Engineer: How does the starting minibinder sit on its target, the high frequency lysogenization protein HflD from Zetaproteobacteria?

Target: MSHQSHTAISQRAIALAALTQAVYLVDSIARKGTADADDCRTMLESIFREPVAADQHIGLYYNGTPALQTGLRICSSMLKGDNLPQHKALMTYSAGLLTLEGKLTQNKAVQQQLAAGMQRINNQRHYFGDTMHPNIIAAIADLYGETISQMKPRIMVRGKSEHLSQAGNTRRVRALLMAGLRAAHLWHSQGGGHLTLLFRRKALLREMEQLLQG

Starting binder: DEIERLERKFELAQKYARKYINNYSDDEVVLDKSDDGDDEEELNAGLVAFLLPIMIAAEKGGIPIDFDFD

The two are predicted to dock like this:
Amino acid sequence: MSHQSHTAISQRAIALAALTQAVYLVDSIARKGTADADDCRTMLESIFREPVAADQHIGLYYNGTPALQTGLRICSSMLKGDNLPQHKALMTYSAGLLTLEGKLTQNKAVQQQLAAGMQRINNQRHYFGDTMHPNIIAAIADLYGETISQMKPRIMVRGKSEHLSQAGNTRRVRALLMAGLRAAHLWHSQGGGHLTLLFRRKALLREMEQLLQG
Amino acid sequence: DEIERLERKFELAQKYARKYINNYSDDEVVLDKSDDGDDEEELNAGLVAFLLPIMIAAEKGGIPIDFDFD
């Protein structure tokens, strides 16, 4: 039948996988003090991507879906219900970001503050030539603290004191939460919601497994 | 019957959310911890809202979900 129905579920699957990848990296830093550098770059660069055209695939925010292999694999596991105790943090952070994003769409003042802040940071990013530059990550983290952390609910990240006492790690966590918020926005913008999880979970799983193959 | 199954899933999701959100080990810290219990209640509600559709859909689809949180 029509590729258009299949394509729509593909967009939701990509957004949910991206959200999962962001929170997985957050949890990795919080509990282990490290996270895959390429995966982090994929997520942080997505914040600066210009809006893709309505007729283009949102995988372009991530330079293609191969960059989301981690998120696709973990999200598939979550949707199957496999090893849910091991995914506690990911589900908690994901649900929180989805809740925050829903509130953010109703708060134009914070939206404008975020847009202005991201534009300033993007100019700095061009100057430094690297999204992963510590000053860029710090600037994203500061913007998160000035805006998102002032909204309710706060995303409360748990982890080891030895990792979360380091400013570099907390800055990376906040920057990755900003990337997760972008993915939550993409999820909602593509019609994602509780009804998608209720009625289309099998379709999401099938799509993620196809994306993992190629 | 189906009402009882839904109530059971709701209770399980609430138990999971309460156990995770409100408890952490001695060697853990919480970044951006709220001084206000309202944030914890809202995160709990959001997590339940996220989990419940997954639990219902898995049961309907015949894919088991392992909720052993202990």

Analyst: Its short strand pairs with the target's V157 and G159, flanked by acidic residues meeting target lysines and arginines. Its second helix lies against the target's M91, L197 and L198, and its tail covers target L84. All structures and outcomes here are computed, not measured.

Engineer: Take D to E at positions 27 and 38. True or false: this mutant and the starting template bind about equally?

Analyst: True, as predicted, though the mutant's placement is uncertain. Binder D27 forms a salt bridge with target K160, and D38 grazes K152. Both substitutions preserve charge, but their contacts are unknown. The template stays.

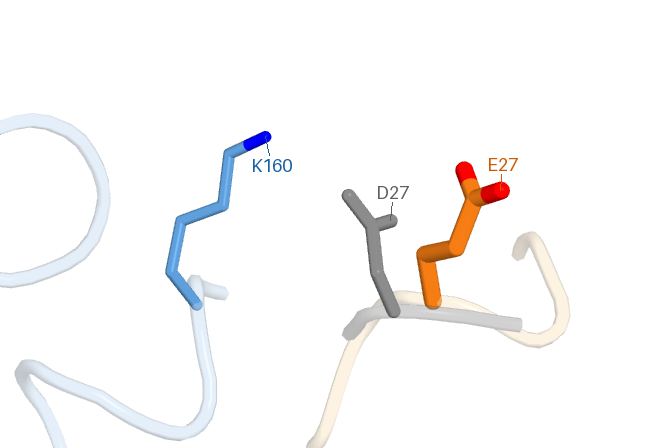
D to E at position 27 beside target K160, with old side chains gray, new ones orange and target residues blue. The close-ups each come from a single predicted structure, whose polar contacts are dashed; the text follows the consensus of the predictions, so the two can differ.

Engineer: E to L at position 42 with P to K at 64: stronger or weaker binding?

Analyst: Stronger, in the prediction, so both carry forward. Helix position 42 trades its salt bridge with target K103 for packing against K103, K152 and P153. Leucine may suit those lysines' hydrocarbon stems. Position 64 has no steady contact, but its contribution cannot be separated.

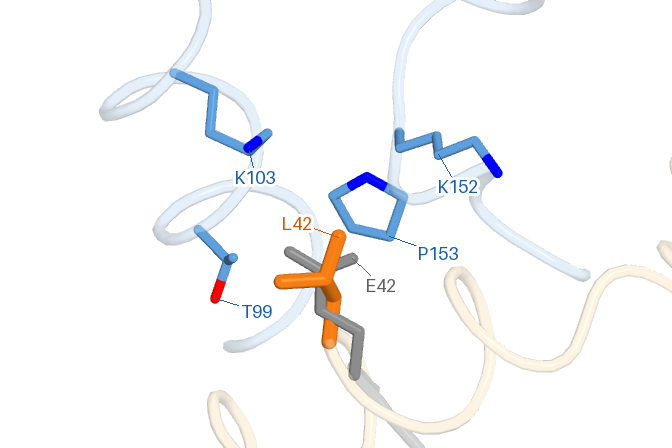
E to L at position 42 near target K103, K152 and P153.

Engineer: What do K to Y at position 33, D to E at 38 and G to A at 61 do to the complex?

Analyst: They are predicted to strengthen it, and join the template. Loop position 33 keeps its backbone hydrogen bond to target R154, E38 packs against K152 in place of a salt bridge, and A61 brushes R201. Alanine may also steady the helix, though no substitution earns individual credit.

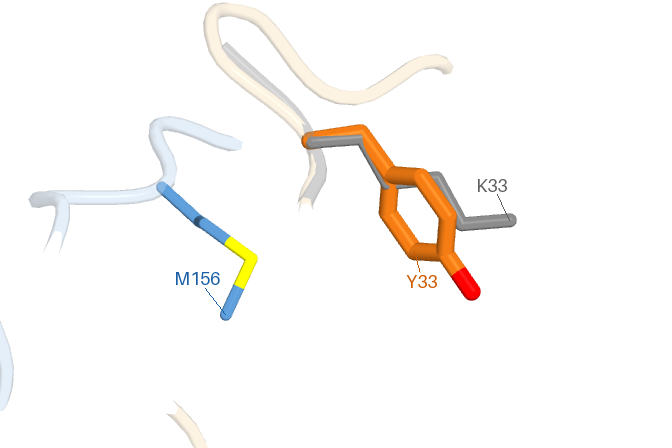
K to Y at position 33 near target M156.

Engineer: With D to I at position 32 and A to L at 57, should we expect improvement?

Analyst: No, expect a steep decline, with no reliable placement. Binder D32 hydrogen-bonds to target S149 and pairs with R174, and isoleucine can do neither. Leucine might also crowd target R201, where A57 rests.

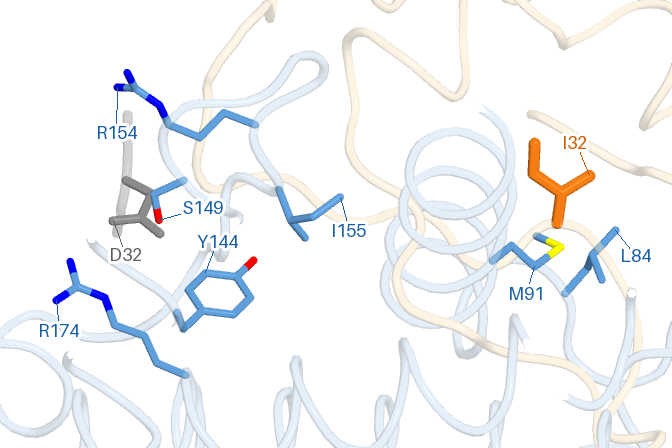
D to I at position 32, overlaid on the template's pose, near target S149, R154 and R174.

Engineer: Do L to Y at position 42 and L to A at 47 make the binder less effective?

Analyst: Yes, far less in the model. Of its target partners, position 42 keeps P153 but loses K103 and K152. Position 47 leaves M91 and only skims A95. Tyrosine may fit poorly, while alanine probably underfills a hydrophobic patch.

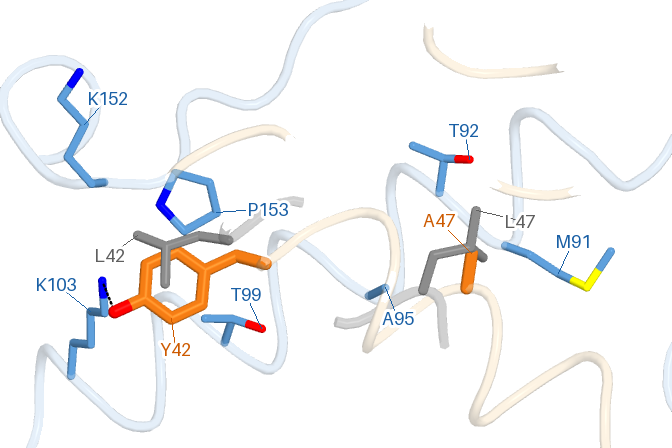
L to Y at position 42 and L to A at 47 near target M91, A95, K103, K152 and P153.

Engineer: Predict how Y to I at position 24 and I to L at 65 affect complex formation.

Analyst: It is predicted to be favored, and both are kept. Loop position 24 still lies against target R158, while L65 adds G81 to its L84 contact, perhaps through a better shape match. Binder Y16 and Y20 also gain hydrogen bonds, to the target's L84 backbone and Y93.

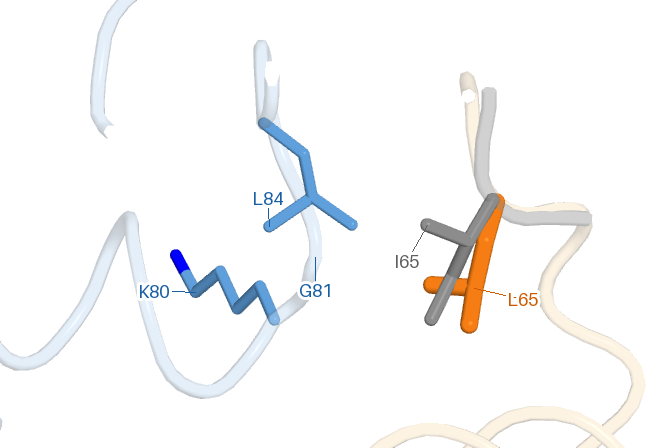
I to L at position 65 near target K80, G81 and L84.

Engineer: Consider E to R at position 28, L to Y at 47 and L to M at 65. Is binding about equal to the template's?

Analyst: No, it is predicted to be much worse, and the pose is unresolved. Binder E28 pairs with target R158, which arginine would likely repel. Tyrosine may overfill L47's place against target M91, T92 and A95. Methionine's effect near target L84 is unknown.

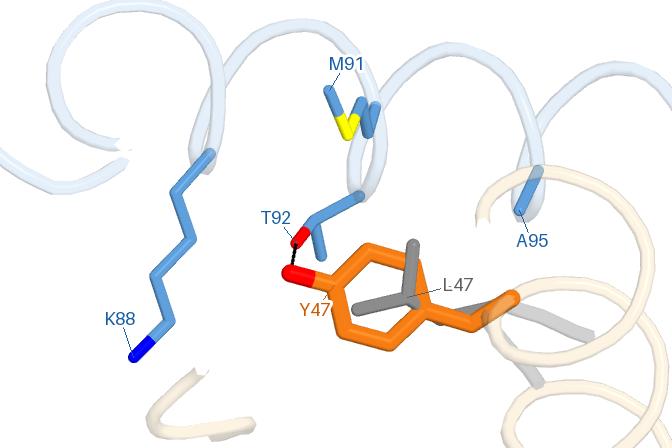
L to Y at position 47 near target M91, T92 and A95.

Engineer: D to R at position 27 with S to V at 34: stronger or weaker?

Analyst: Much weaker, as modelled, without a trustworthy pose. Binder D27 pairs with target K160, so reversing its charge plausibly creates repulsion. S34 only grazes target R154 and M156, though valine could disturb the loop.

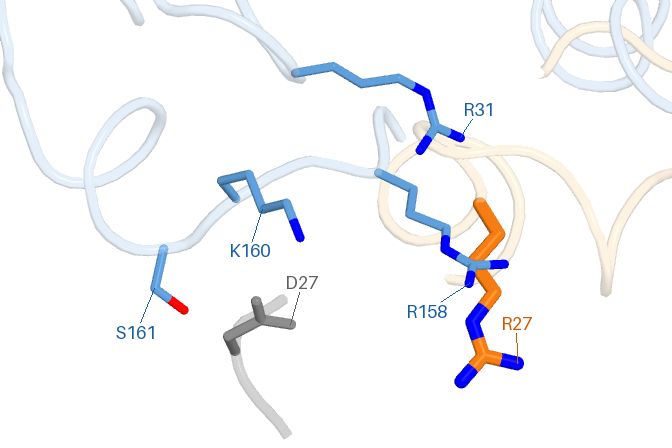
D to R at position 27, overlaid on the template's pose, near target R158, K160 and S161.

Engineer: What do L to Q at position 31 and Y to L at 33 do to binding strength?

Analyst: They sharply weaken predicted binding and leave the placement uncertain. Binder L31 pairs its backbone with target V157 and packs against T170 and V173, a spot that may disfavor polar glutamine. Whether L33 retains the backbone bond to target R154 is unknown.

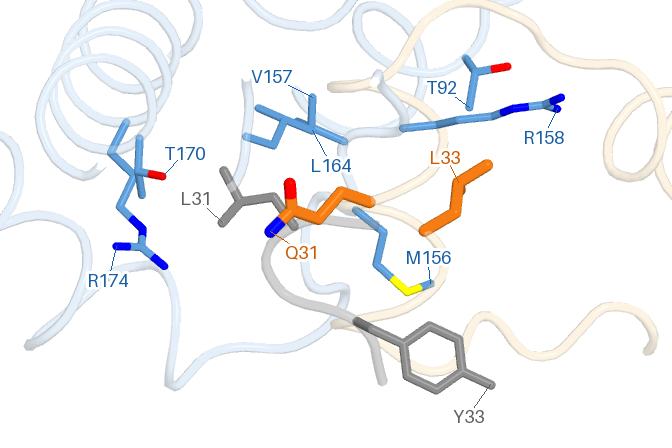
L to Q at position 31 and Y to L at 33, overlaid on the template's pose, near target M156, V157 and T170.

Engineer: Should E to K at position 7, I to Y at 24 and Y to E at 33 improve the binder?

Analyst: No, expect a large decline. Position 7 still lacks steady contact, 24 still meets target R158, and 33 keeps its bond to R154, so these contacts explain little. Elsewhere, binder Y20 loses its hydrogen bond to target Y93, and D27 its backbone bond to S161.

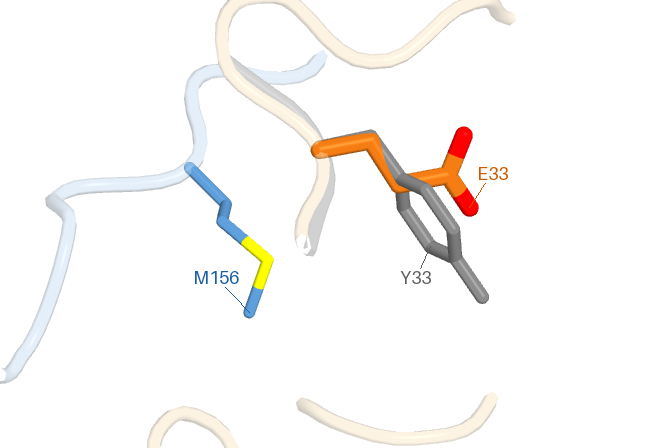
Y to E at position 33 near target M156.

Engineer: Do I to A at position 24 and D to E at 27 make it less effective?

Analyst: Yes, the prediction is worse. Alanine scarcely reaches target R158, and E27 loses both the K160 salt bridge and the S161 backbone bond. Binder E28's bridge to R158 also goes. This substitution at 27 appeared in an earlier neutral mutant, so it may not be responsible alone.

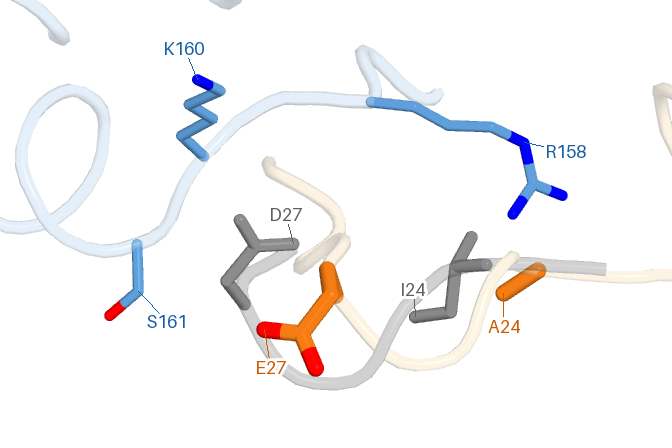
I to A at position 24 and D to E at 27 near target R158, K160 and S161.

Engineer: Predict the effect of Y to A at position 33 and A to M at 58.

Analyst: Complex formation is predicted to be strongly disfavored. A33 loses the backbone bond to target R154. M58 reaches target G81, while binder L65 loses G81 and F67 loses L84, suggesting that methionine displaces the tail.

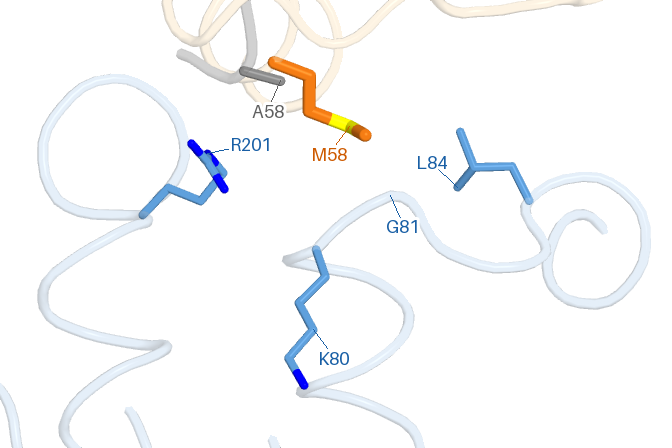
A to M at position 58 near target G81, L84 and R201.

Engineer: Take Y to L at position 16 and E to D at 28. True or false: binding stays about equal?

Analyst: False; it is predicted to be worse. In the first helix, L16 loses tyrosine's hydrogen bond and packing around target L84, K88 and M91. D28 loses the bridge to target R158. Both replacements may be too short.

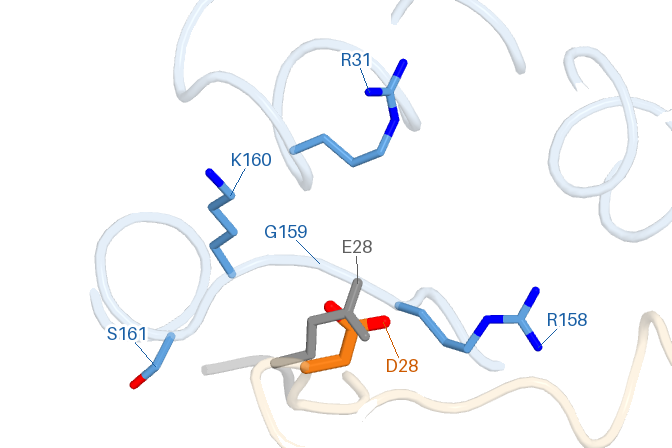
E to D at position 28 near target R158, G159 and K160.

Engineer: D to N at position 66 with D to G at 68: stronger or weaker?

Analyst: Stronger, by prediction, and both enter the template. These tail positions loosen their contact with target P85, while binder L42, I54 and A57 gain packing against target K103, L197 and L198, respectively. Removing two negative charges may let the binder settle differently, but the local contacts do not explain the gain.

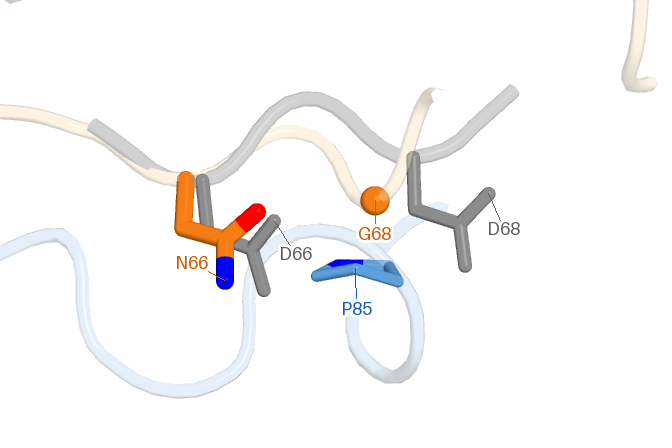
D to N at position 66 and D to G at 68 near target P85.

Engineer: What do D to E at position 27 and V to G at 29 do to the complex?

Analyst: They are predicted to weaken it. E27 loses its bridge to target K160 and backbone bonds to S161. G29 still pairs with target G159, but loses valine's packing against S161 and L164, and its flexibility may loosen the strand.

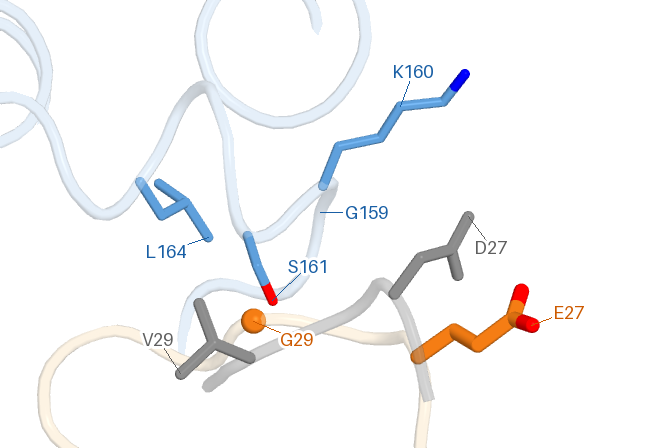
V to G at position 29 and D to E at 27 near target G159, K160, S161 and L164.

Engineer: Which design is best overall?

Analyst: The template that gains N66 and G68, also carrying I24, Y33, E38, L42, A61, K64 and L65. Its modelled interface is confident, and it is predicted to bind far better than the start.

Its sequence: DEIERLERKFELAQKYARKYINNISDDEVVLDYSDDGEDEELLNAGLVAFLLPIMIAAEKAGIKLNFGFD

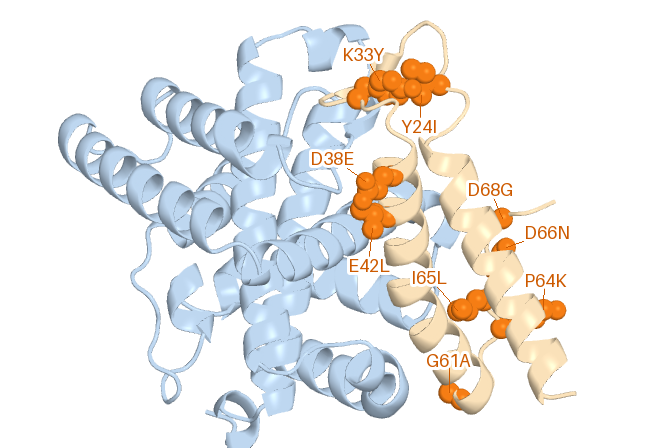
The final complex, with the target pale blue, the binder pale orange and changed side chains as orange spheres.

Engineer: What does this target want from a binder?

Analyst: The predictions favor a paired strand with hydrophobic V29 and L31, and acidic binder residues at 27, 28, 32, 36 and 39 facing the target's K160, R158, R174 and K152. They favor tyrosines at binder positions 16, 20 and 33, leucines at 42, 47 and 65, and isoleucine at 24. Binder F50, P53 and I54 supply further hydrophobic packing, though they are never varied.

The predictions discourage charge reversal at 27 or 28, a nonpolar 32, a polar 31, shrinking 16, 24, 29 or 47, tyrosine at 42 or 47, and bulk at 57 or 58. Every mutant combines substitutions, so each preference remains an inference.